Designing a minibinder against ferritin

The target is a ferritin from Eubacteriales, a member of a family of iron-storage proteins. The site combines a largely hydrophobic helical surface, charged residues around its rim, and the chain's C-terminal tail.

Target sequence: MKMTKELNKLFNEQIKLEYDSAFLYLAMSEWLEQNDWAGASHWMEVQYKEELAHAEGFVRYLKMKGEPVELLQLGLAAKEWDSLLDLFKAALKHEEFISASIDKMAEQAEKDGDKASRLFLQWYINEQVEEEVNANDNVTGVSRCKGHIGALLSFDREKGTRSWSGEEVPLLLF

Starting binder, 81 residues: NADEEELVRILLSLPDSVDEDDVMRRAYNVKARDPEVIRAVFDEAKRRASEEYDDDDVIYILVLFKAVVWNYNKDERRRRQ

Predicted structure:
């Protein structure tokens, strides 16, 4: 076993954070449905599935390295948001938090000289750039509607067009 | 298959290479599109690397190959969206 204890701890903490992200986005999807935002609800349901795949990627990598997987206690997902805008602002803040945690892992892998883990984490770094752009676009999209219901319904319909291709994390092929 | 052998040879050069980006680019440019070819390359690279390199270098080779495959698929998905 060649991963440092420091990096292994960060990997197991990140598994927890990715599952927390999945359940947060599932909770958001349920709130959106209950508030008649079916399109945005679908968008968040797809995001939930992507976060599950992200968590599984970390689990499979640790197994390939022969490192222990520790399933830490998950946090409780929020259930309520003040508005559609408040919900998407919370999602953006969460993605910024996840990006920072992944950057910290990459810094540790670099410090450790762990080339395989550094390269593995590059995938997640690149993915987080896309995640933050998408989250920010959702905030901007809702904010620009200025509360006009016709614009909000158009935004919602657009979010409902999202598709997910499924098992697109290549590292799940281990 | 000549593409399979070329790709395996490129991947096996990684632990001795001074330029990881060059190895990744060369492997990507083989353009292994067929999922059956990708799995055959993965299995063969793992087998041959295990004979030549320690476990850390085998993992490094396999992570690079999966990153190459992911980058091709990611570009296609983004172009379609």
């Amino acid at each position: 076993m060649k991963m440092t204890k420091e990096l292994n701890k960060l990997f197991n903490e990140q598994i927890k954070l990715e599952y927390d992200s999945a359940f947060l986005y599932l909770a958001m999807s349920e709130w959106l449905e209950q508030n008649d935002w079916a399109g945005a609800s679908h968008w968040m349901e797809v995001q939930y599935k992507e976060e599950l795949a992200h968590a599984e990627g970390f689990v499979r990598y640790l197994k390939m390295k022969g490192e222990p997987v520790e399933l830490l206690q998950l946090g409780l997902a929020a259930k309520e948001w003040d508005s559609l805008l408040d919900l998407f602002k919370a999602a953006l803040k969460h993605e910024e938090f996840i990006s920072a945690s992944i950057d910290k892992m990459a810094e540790q892998a670099e410090k450790d000289g762990d080339k395989a883990s550094r390269l593995f984490l590059q995938w997640y770094i690149n993915e987080q750039v896309e995640e933050e752009v998408n989250a920010n676009d959702n905030v901007t999209g809702v904010s620009r509607c200025k509360g006009h219901i016709g614009a909000l319904l158009s935004f919602d319909r657009e979010k409902g067009t999202r598709s997910w291709s499924g098992e697109e994390v290549p590292l799940l092929l281990f | 298959n000549a593409d399979e052998e070329e790709l395996v040879r490129i991947l096996l050069s990684l632990p001795d290479s001074v330029d990881e980006d060059d190895v990744m680019r060369r492997a990507y440019n083989v353009k292994a599109r067929d999922p059956e070819v990708i799995r055959a390359v993965f299995d063969e690279a793992k087998r041959r690397a295990s004979e030549e390199y320690d476990d850390d270098d085998v993992i490094y080779i396999l992570v690079l190959f999966k990153a190459v495959v992911w980058n091709y698929n990611k570009d296609e998905r983004r172009r379609r969206q």

At the start, the binder's fourth helix lays Ile59, Tyr60, Val63, Leu64, Lys66 and Trp70 against this site. All the structures and outcomes we discuss are computed predictions, judged at the interface, rather than measurements. Each step makes swaps in the parent sequence, meaning the best binder so far.

1. Would a variant with glutamine in place of Glu20 and valine in place of Met24 be preferred over the parent sequence? Result: No, the parent is predicted to bind far better. In helix 2, Glu20 forms a salt bridge with target Arg118, while Met24 grazes target Leu119. The variant cannot be placed reliably, plausibly because neutral glutamine gives up that charge pair.

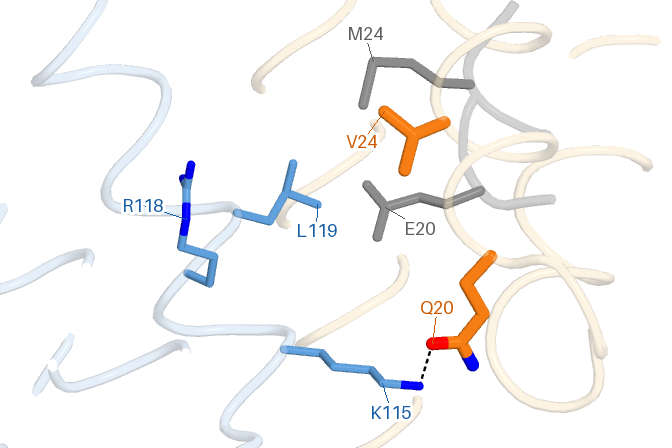
Glutamine and valine in place of Glu20 and Met24 near target Arg118 and Leu119, with old side chains gray, new ones orange and target residues blue. The close-ups each come from a single predicted structure, whose polar contacts are dashed; the discussion ignores those that don't recur across predictions.

2. Suppose we put phenylalanine in place of Ile59 and asparagine in place of Arg77. What happens to binding? Result: It is predicted to weaken sharply. In helix 4, Ile59 rests against target Met64 and Lys65, and Arg77 pairs with target Glu168. No dependable complex emerges; a crowding ring, a lost charge or both could be responsible.

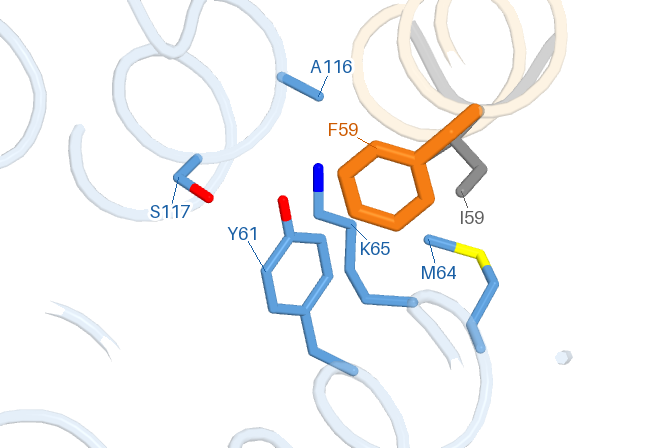
Phenylalanine in place of Ile59, overlaid on the parent's pose near target Met64 and Lys65.

3. Is tyrosine in place of Phe42, with arginine in place of Asn73, an upgrade? Result: Yes, a large predicted upgrade. Neither old residue holds a steady contact. Now Tyr42, in helix 3, meets target Phe174, while Arg73, in helix 4, forms a salt bridge with target Glu167 and lies against target Leu173. Elsewhere, binder Ile38, Asp56 and Leu62 gain contacts with target Phe174, Lys65 and Met64 respectively, although binder Lys66 leaves target Leu173. A better hold on the tail may explain the gain, and both swaps are carried forward.

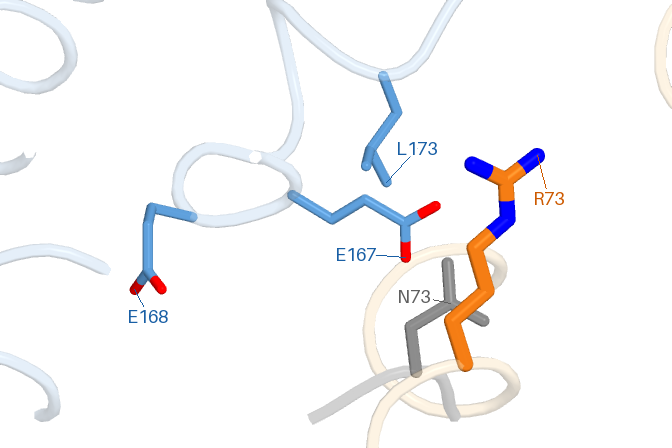
Arginine in place of Asn73, near target Glu167 and Leu173.

4. Before we order arginine in place of Glu20 and tyrosine in place of Asp57, do they hurt? Result: Yes, predicted binding suffers badly. The two acids pair with target Arg118 and Lys115, and the variant has no trustworthy pose. Both negative charges are gone, and the new arginine probably repels Arg118.

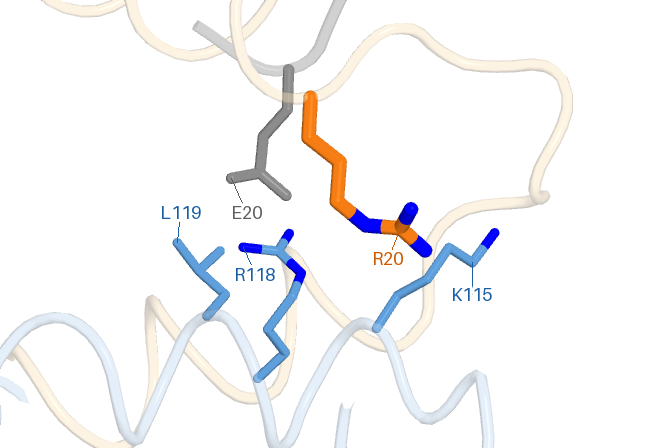
Arginine in place of Glu20, overlaid on the parent's pose near target Lys115 and Arg118.

5. Would glutamine in place of Arg77 and methionine in place of Arg78 be preferred? Result: No, the two designs are predicted to bind about equally. In this parent, Arg77 only brushes target Glu167, and Arg78 has no steady partner. Gln77 skims target Ser165 and Met78 stays unengaged, so this end of helix 4 seems to contribute little here. The parent stays.

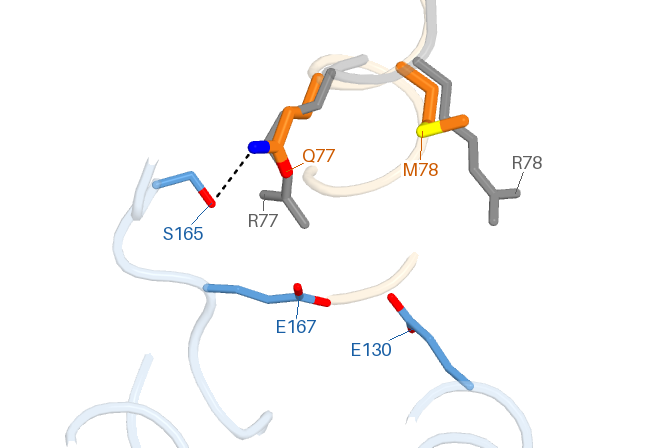
Glutamine and methionine in place of Arg77 and Arg78, near target Glu130, Ser165 and Glu167.

6. Suppose we introduce aspartate in place of Asn1 and valine in place of Ile59. What follows? Result: Modelled binding weakens greatly. Asn1 sits in a loop without lasting target contact, whereas Ile59 touches target Met64 and Lys65. Valine is one carbon smaller, but with no reliable structure for the variant, the contacts do not explain so large a drop.

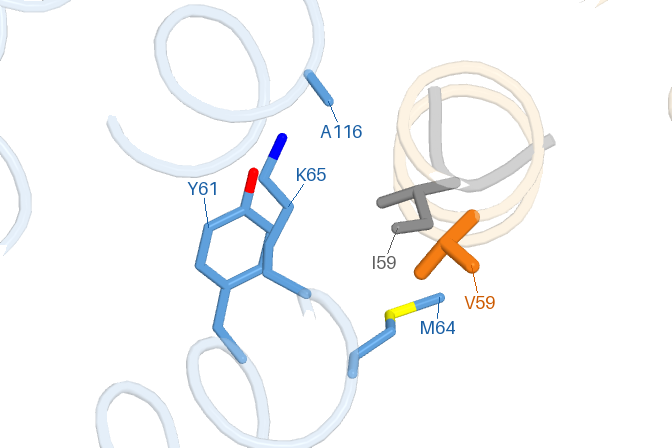
Valine in place of Ile59, overlaid on the parent's pose near target Met64 and Lys65.

7. Is tryptophan in place of Asp57, with histidine in place of Tyr60, an upgrade? Result: No, a steep predicted downgrade. Asp57 pairs with target Lys115, and Tyr60 covers target Lys115, Ala116 and Leu119. The variant's placement is uncertain, perhaps because tryptophan lacks the charge and histidine offers a smaller, more polar ring.

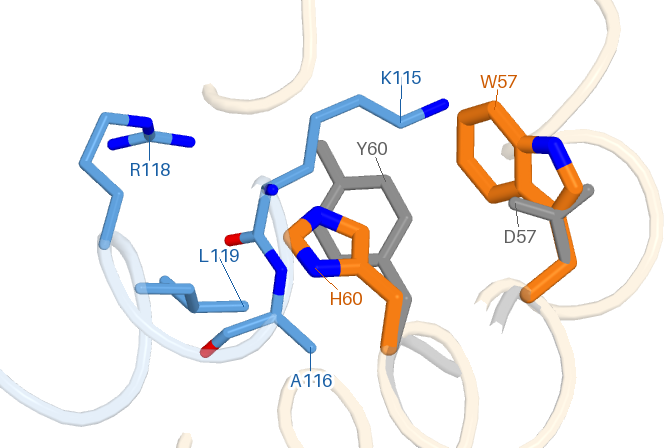
Tryptophan and histidine in place of Asp57 and Tyr60, overlaid on the parent's pose near target Lys115 and Leu119.

8. Before proline in place of Ile59 and glutamine in place of Trp70 go on the order sheet, do they harm binding? Result: Yes, severely, by prediction. Trp70 nestles among target Trp123, Val169, Pro170 and Leu173 and hydrogen-bonds to the backbone of target Glu168. No convincing complex is found. Glutamine probably cannot replace that broad ring, and proline may distort helix 4 beside target Met64.

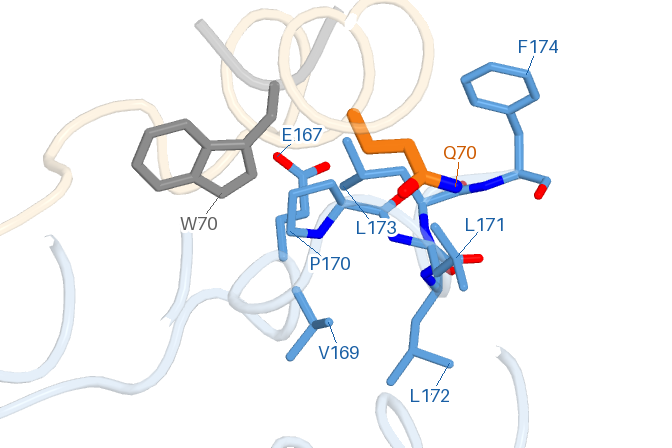
Glutamine in place of Trp70, overlaid on the parent's pose near target Val169, Pro170 and Leu173.

9. Would phenylalanine in place of Glu20 and glutamine in place of Tyr60 beat the parent sequence? Result: No, the parent is expected to bind far better. The variant finds no clear seat. Both swaps look mismatched: a nonpolar ring replaces the partner of target Arg118, and a polar amide replaces the ring over target Ala116 and Leu119.

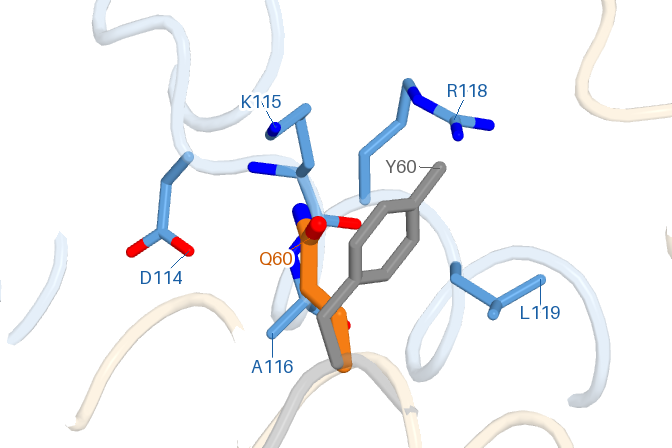
Glutamine in place of Tyr60, overlaid on the parent's pose near target Lys115, Ala116 and Leu119.

10. Suppose we use glycine in place of Tyr60 and tryptophan in place of Arg77. How does binding respond? Result: It falls steeply in the prediction. No pose is credible. Since Arg77 scarcely reaches target Glu167, the likelier cause is glycine, which removes the ring against target Leu119 and tends to loosen helices.

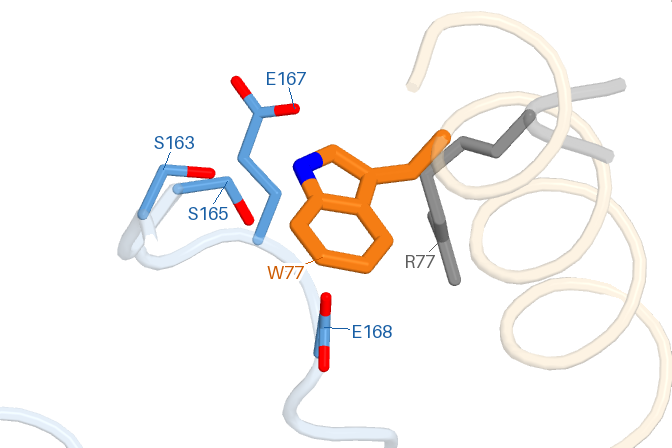
Tryptophan in place of Arg77, near target Ser165, Glu167 and Glu168.

11. Is glutamine in place of Lys66, with glycine in place of Arg77, an upgrade? Result: No, a predicted downgrade. Lys66 lies along target Pro170, Leu171 and Phe174, hydrogen-bonding to the last one's backbone. Gln66 instead touches target Leu171 and Leu172 and bonds to the backbone of Leu173, while Gly77 has no steady contact. Binder Phe65 and Val69 lose target Phe174, and binder Trp70 loses its hydrogen bond, suggesting a less snugly held tail.

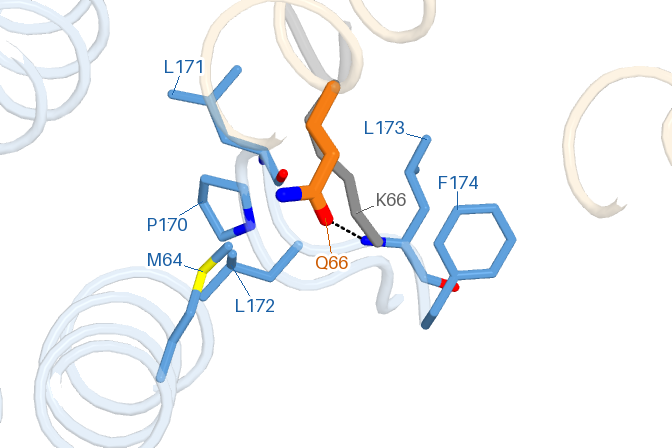
Glutamine in place of Lys66, near target Pro170 through Phe174.

12. Before we order alanine in place of Ile38 and isoleucine in place of Ala67, do they hurt? Result: No, they are predicted to help. In helix 4, Ala67 hardly reaches target Pro170, but Ile67 fits against target Leu119, Trp123 and Pro170. In helix 3, Ala38 keeps the contact with target Phe174. Filling a hydrophobic gap is the likely benefit, though neither swap is tested alone. Both join the parent sequence.

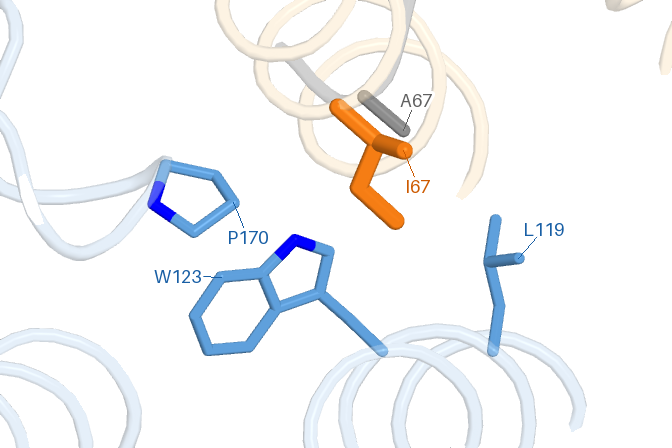
Isoleucine in place of Ala67, near target Leu119, Trp123 and Pro170.

13. Would tryptophan in place of Arg39 and leucine in place of Val69 be preferred? Result: No, computed binding strongly favors the parent. Arg39, in helix 3, grazes target Phe174, and Val69, in helix 4, supports target Leu173 and Phe174. The variant cannot be positioned with confidence; bulkier side chains may crowd the tail.

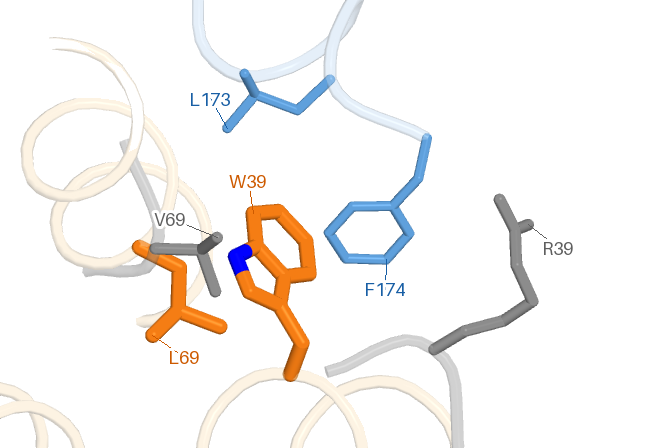
Tryptophan and leucine in place of Arg39 and Val69, overlaid on the parent's pose near target Leu173 and Phe174.

14. Suppose we try arginine in place of Tyr42 and methionine in place of Ile67. What happens? Result: Predicted binding becomes far weaker. Arg42 still meets target Phe174, even adding a hydrogen bond to its backbone, and Met67 keeps isoleucine's partners, so local contacts do not explain it. Farther away, binder Glu20 loses target Arg118 and binder Leu62 loses target Met64, suggesting that the binder shifts.

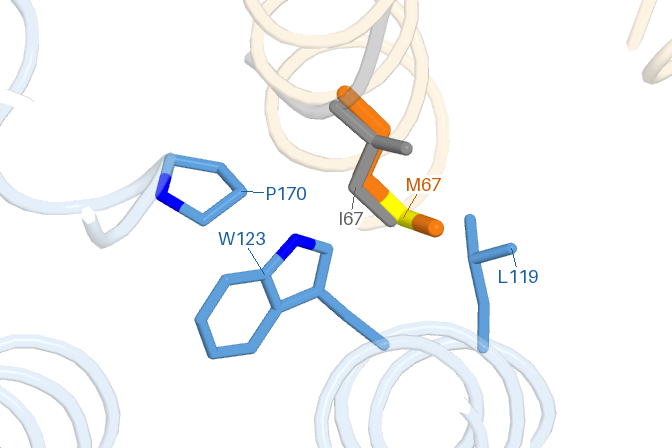
Methionine in place of Ile67, near target Leu119, Trp123 and Pro170.

15. Is valine in place of Ile59, with tyrosine in place of Trp70, an upgrade? Result: No, more of a predicted sidegrade. Val59 keeps target Met64, Lys65 and Ala116 and adds Tyr61; Tyr70 keeps tryptophan's packing partners and adds target Glu168. Similar chemistry seems to suffice. Valine is therefore tolerable here, and the drop in step 6 may depend on its different parent or companion swap. Neither swap is kept.

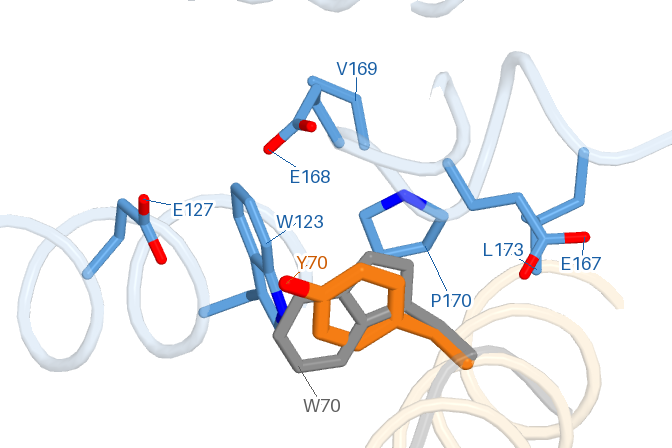
Tyrosine in place of Trp70, near target Trp123, Val169, Pro170 and Leu173.

16. Before we order methionine in place of Tyr60 and leucine in place of Arg77, is there a cost? Result: Yes, predicted binding suffers. Met60 retains target Lys115 and Ala116 but misses Leu119. Arg77 forms a salt bridge with target Glu167 in this parent, whereas Leu77 merely brushes target Ser165. Binder Glu20 and Leu62 also lose their partners, and any of these losses could contribute.

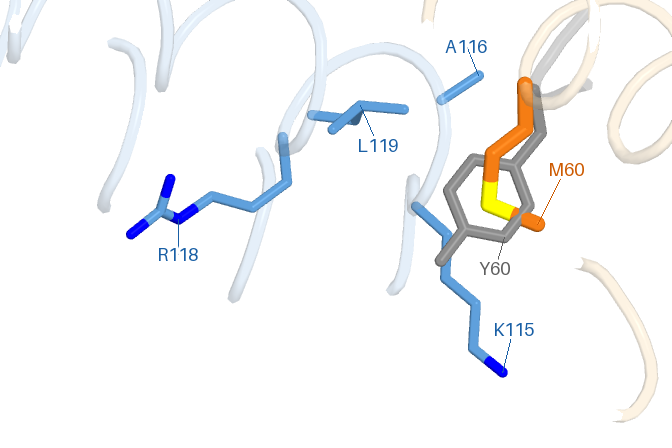
Methionine in place of Tyr60, near target Lys115, Ala116 and Leu119.

17. Would arginine in place of Leu62 and alanine in place of Val69 engage the target better? Result: No, the parent is predicted to bind far better. Leu62 leans on target Met64, and Val69 on target Leu173 and Phe174. No reliable arrangement emerges, plausibly because one hydrophobic contact acquires a charge while the other shrinks.

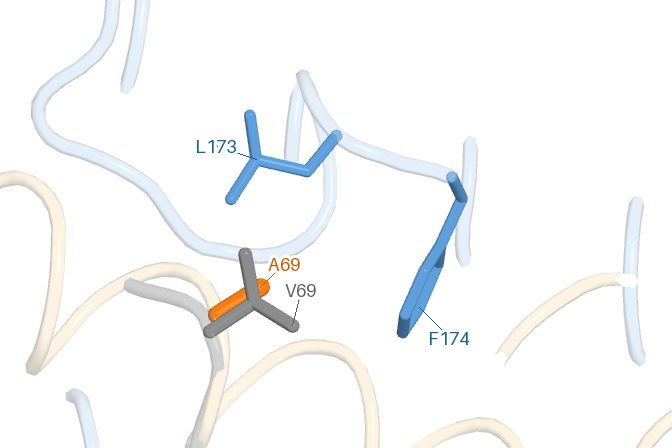
Alanine in place of Val69, overlaid on the parent's pose near target Leu173 and Phe174.

The best design overall comes from step 12. It carries Ala38, Tyr42, Ile67 and Arg73 and is predicted to bind far better than the start.

Final sequence: NADEEELVRILLSLPDSVDEDDVMRRAYNVKARDPEVARAVYDEAKRRASEEYDDDDVIYILVLFKIVVWNYRKDERRRRQ

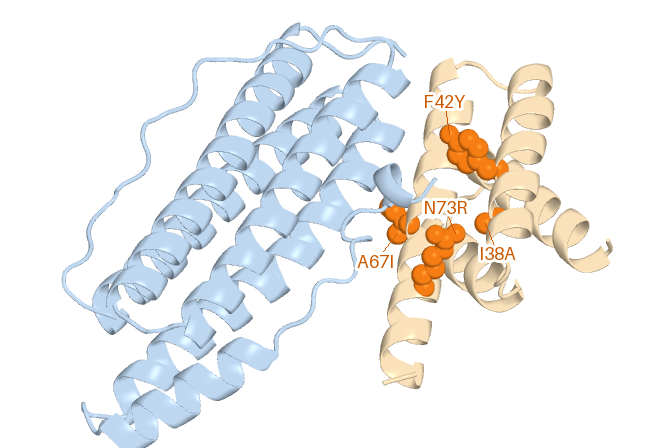
The final complex, with the target pale blue, the binder pale orange and side chains that differ from the start as orange spheres.

So what does this target want? The predictions favor a hydrophobic face on binder helix 4: branched side chains at 59 and 62 against target Met64, tyrosine at 60 with Val63 and Leu64 over target Leu119, and isoleucine at 67 and an aromatic ring at 70 against target Trp123. They also favor cradling the target's tail with binder Ala38, Tyr42, Phe65, Lys66 and Val69. Around the rim they favor opposite charges, with binder Glu20, Asp56, Arg73 and Lys74 facing target Arg118, Lys65, Glu167 and Glu130 respectively.

Because the swaps come in pairs, the warnings are inferences. The predictions argue against removing the acid at binder position 20, replacing Tyr60, resizing Val69, putting polar groups into the hydrophobic face, or placing proline or glycine within helix 4.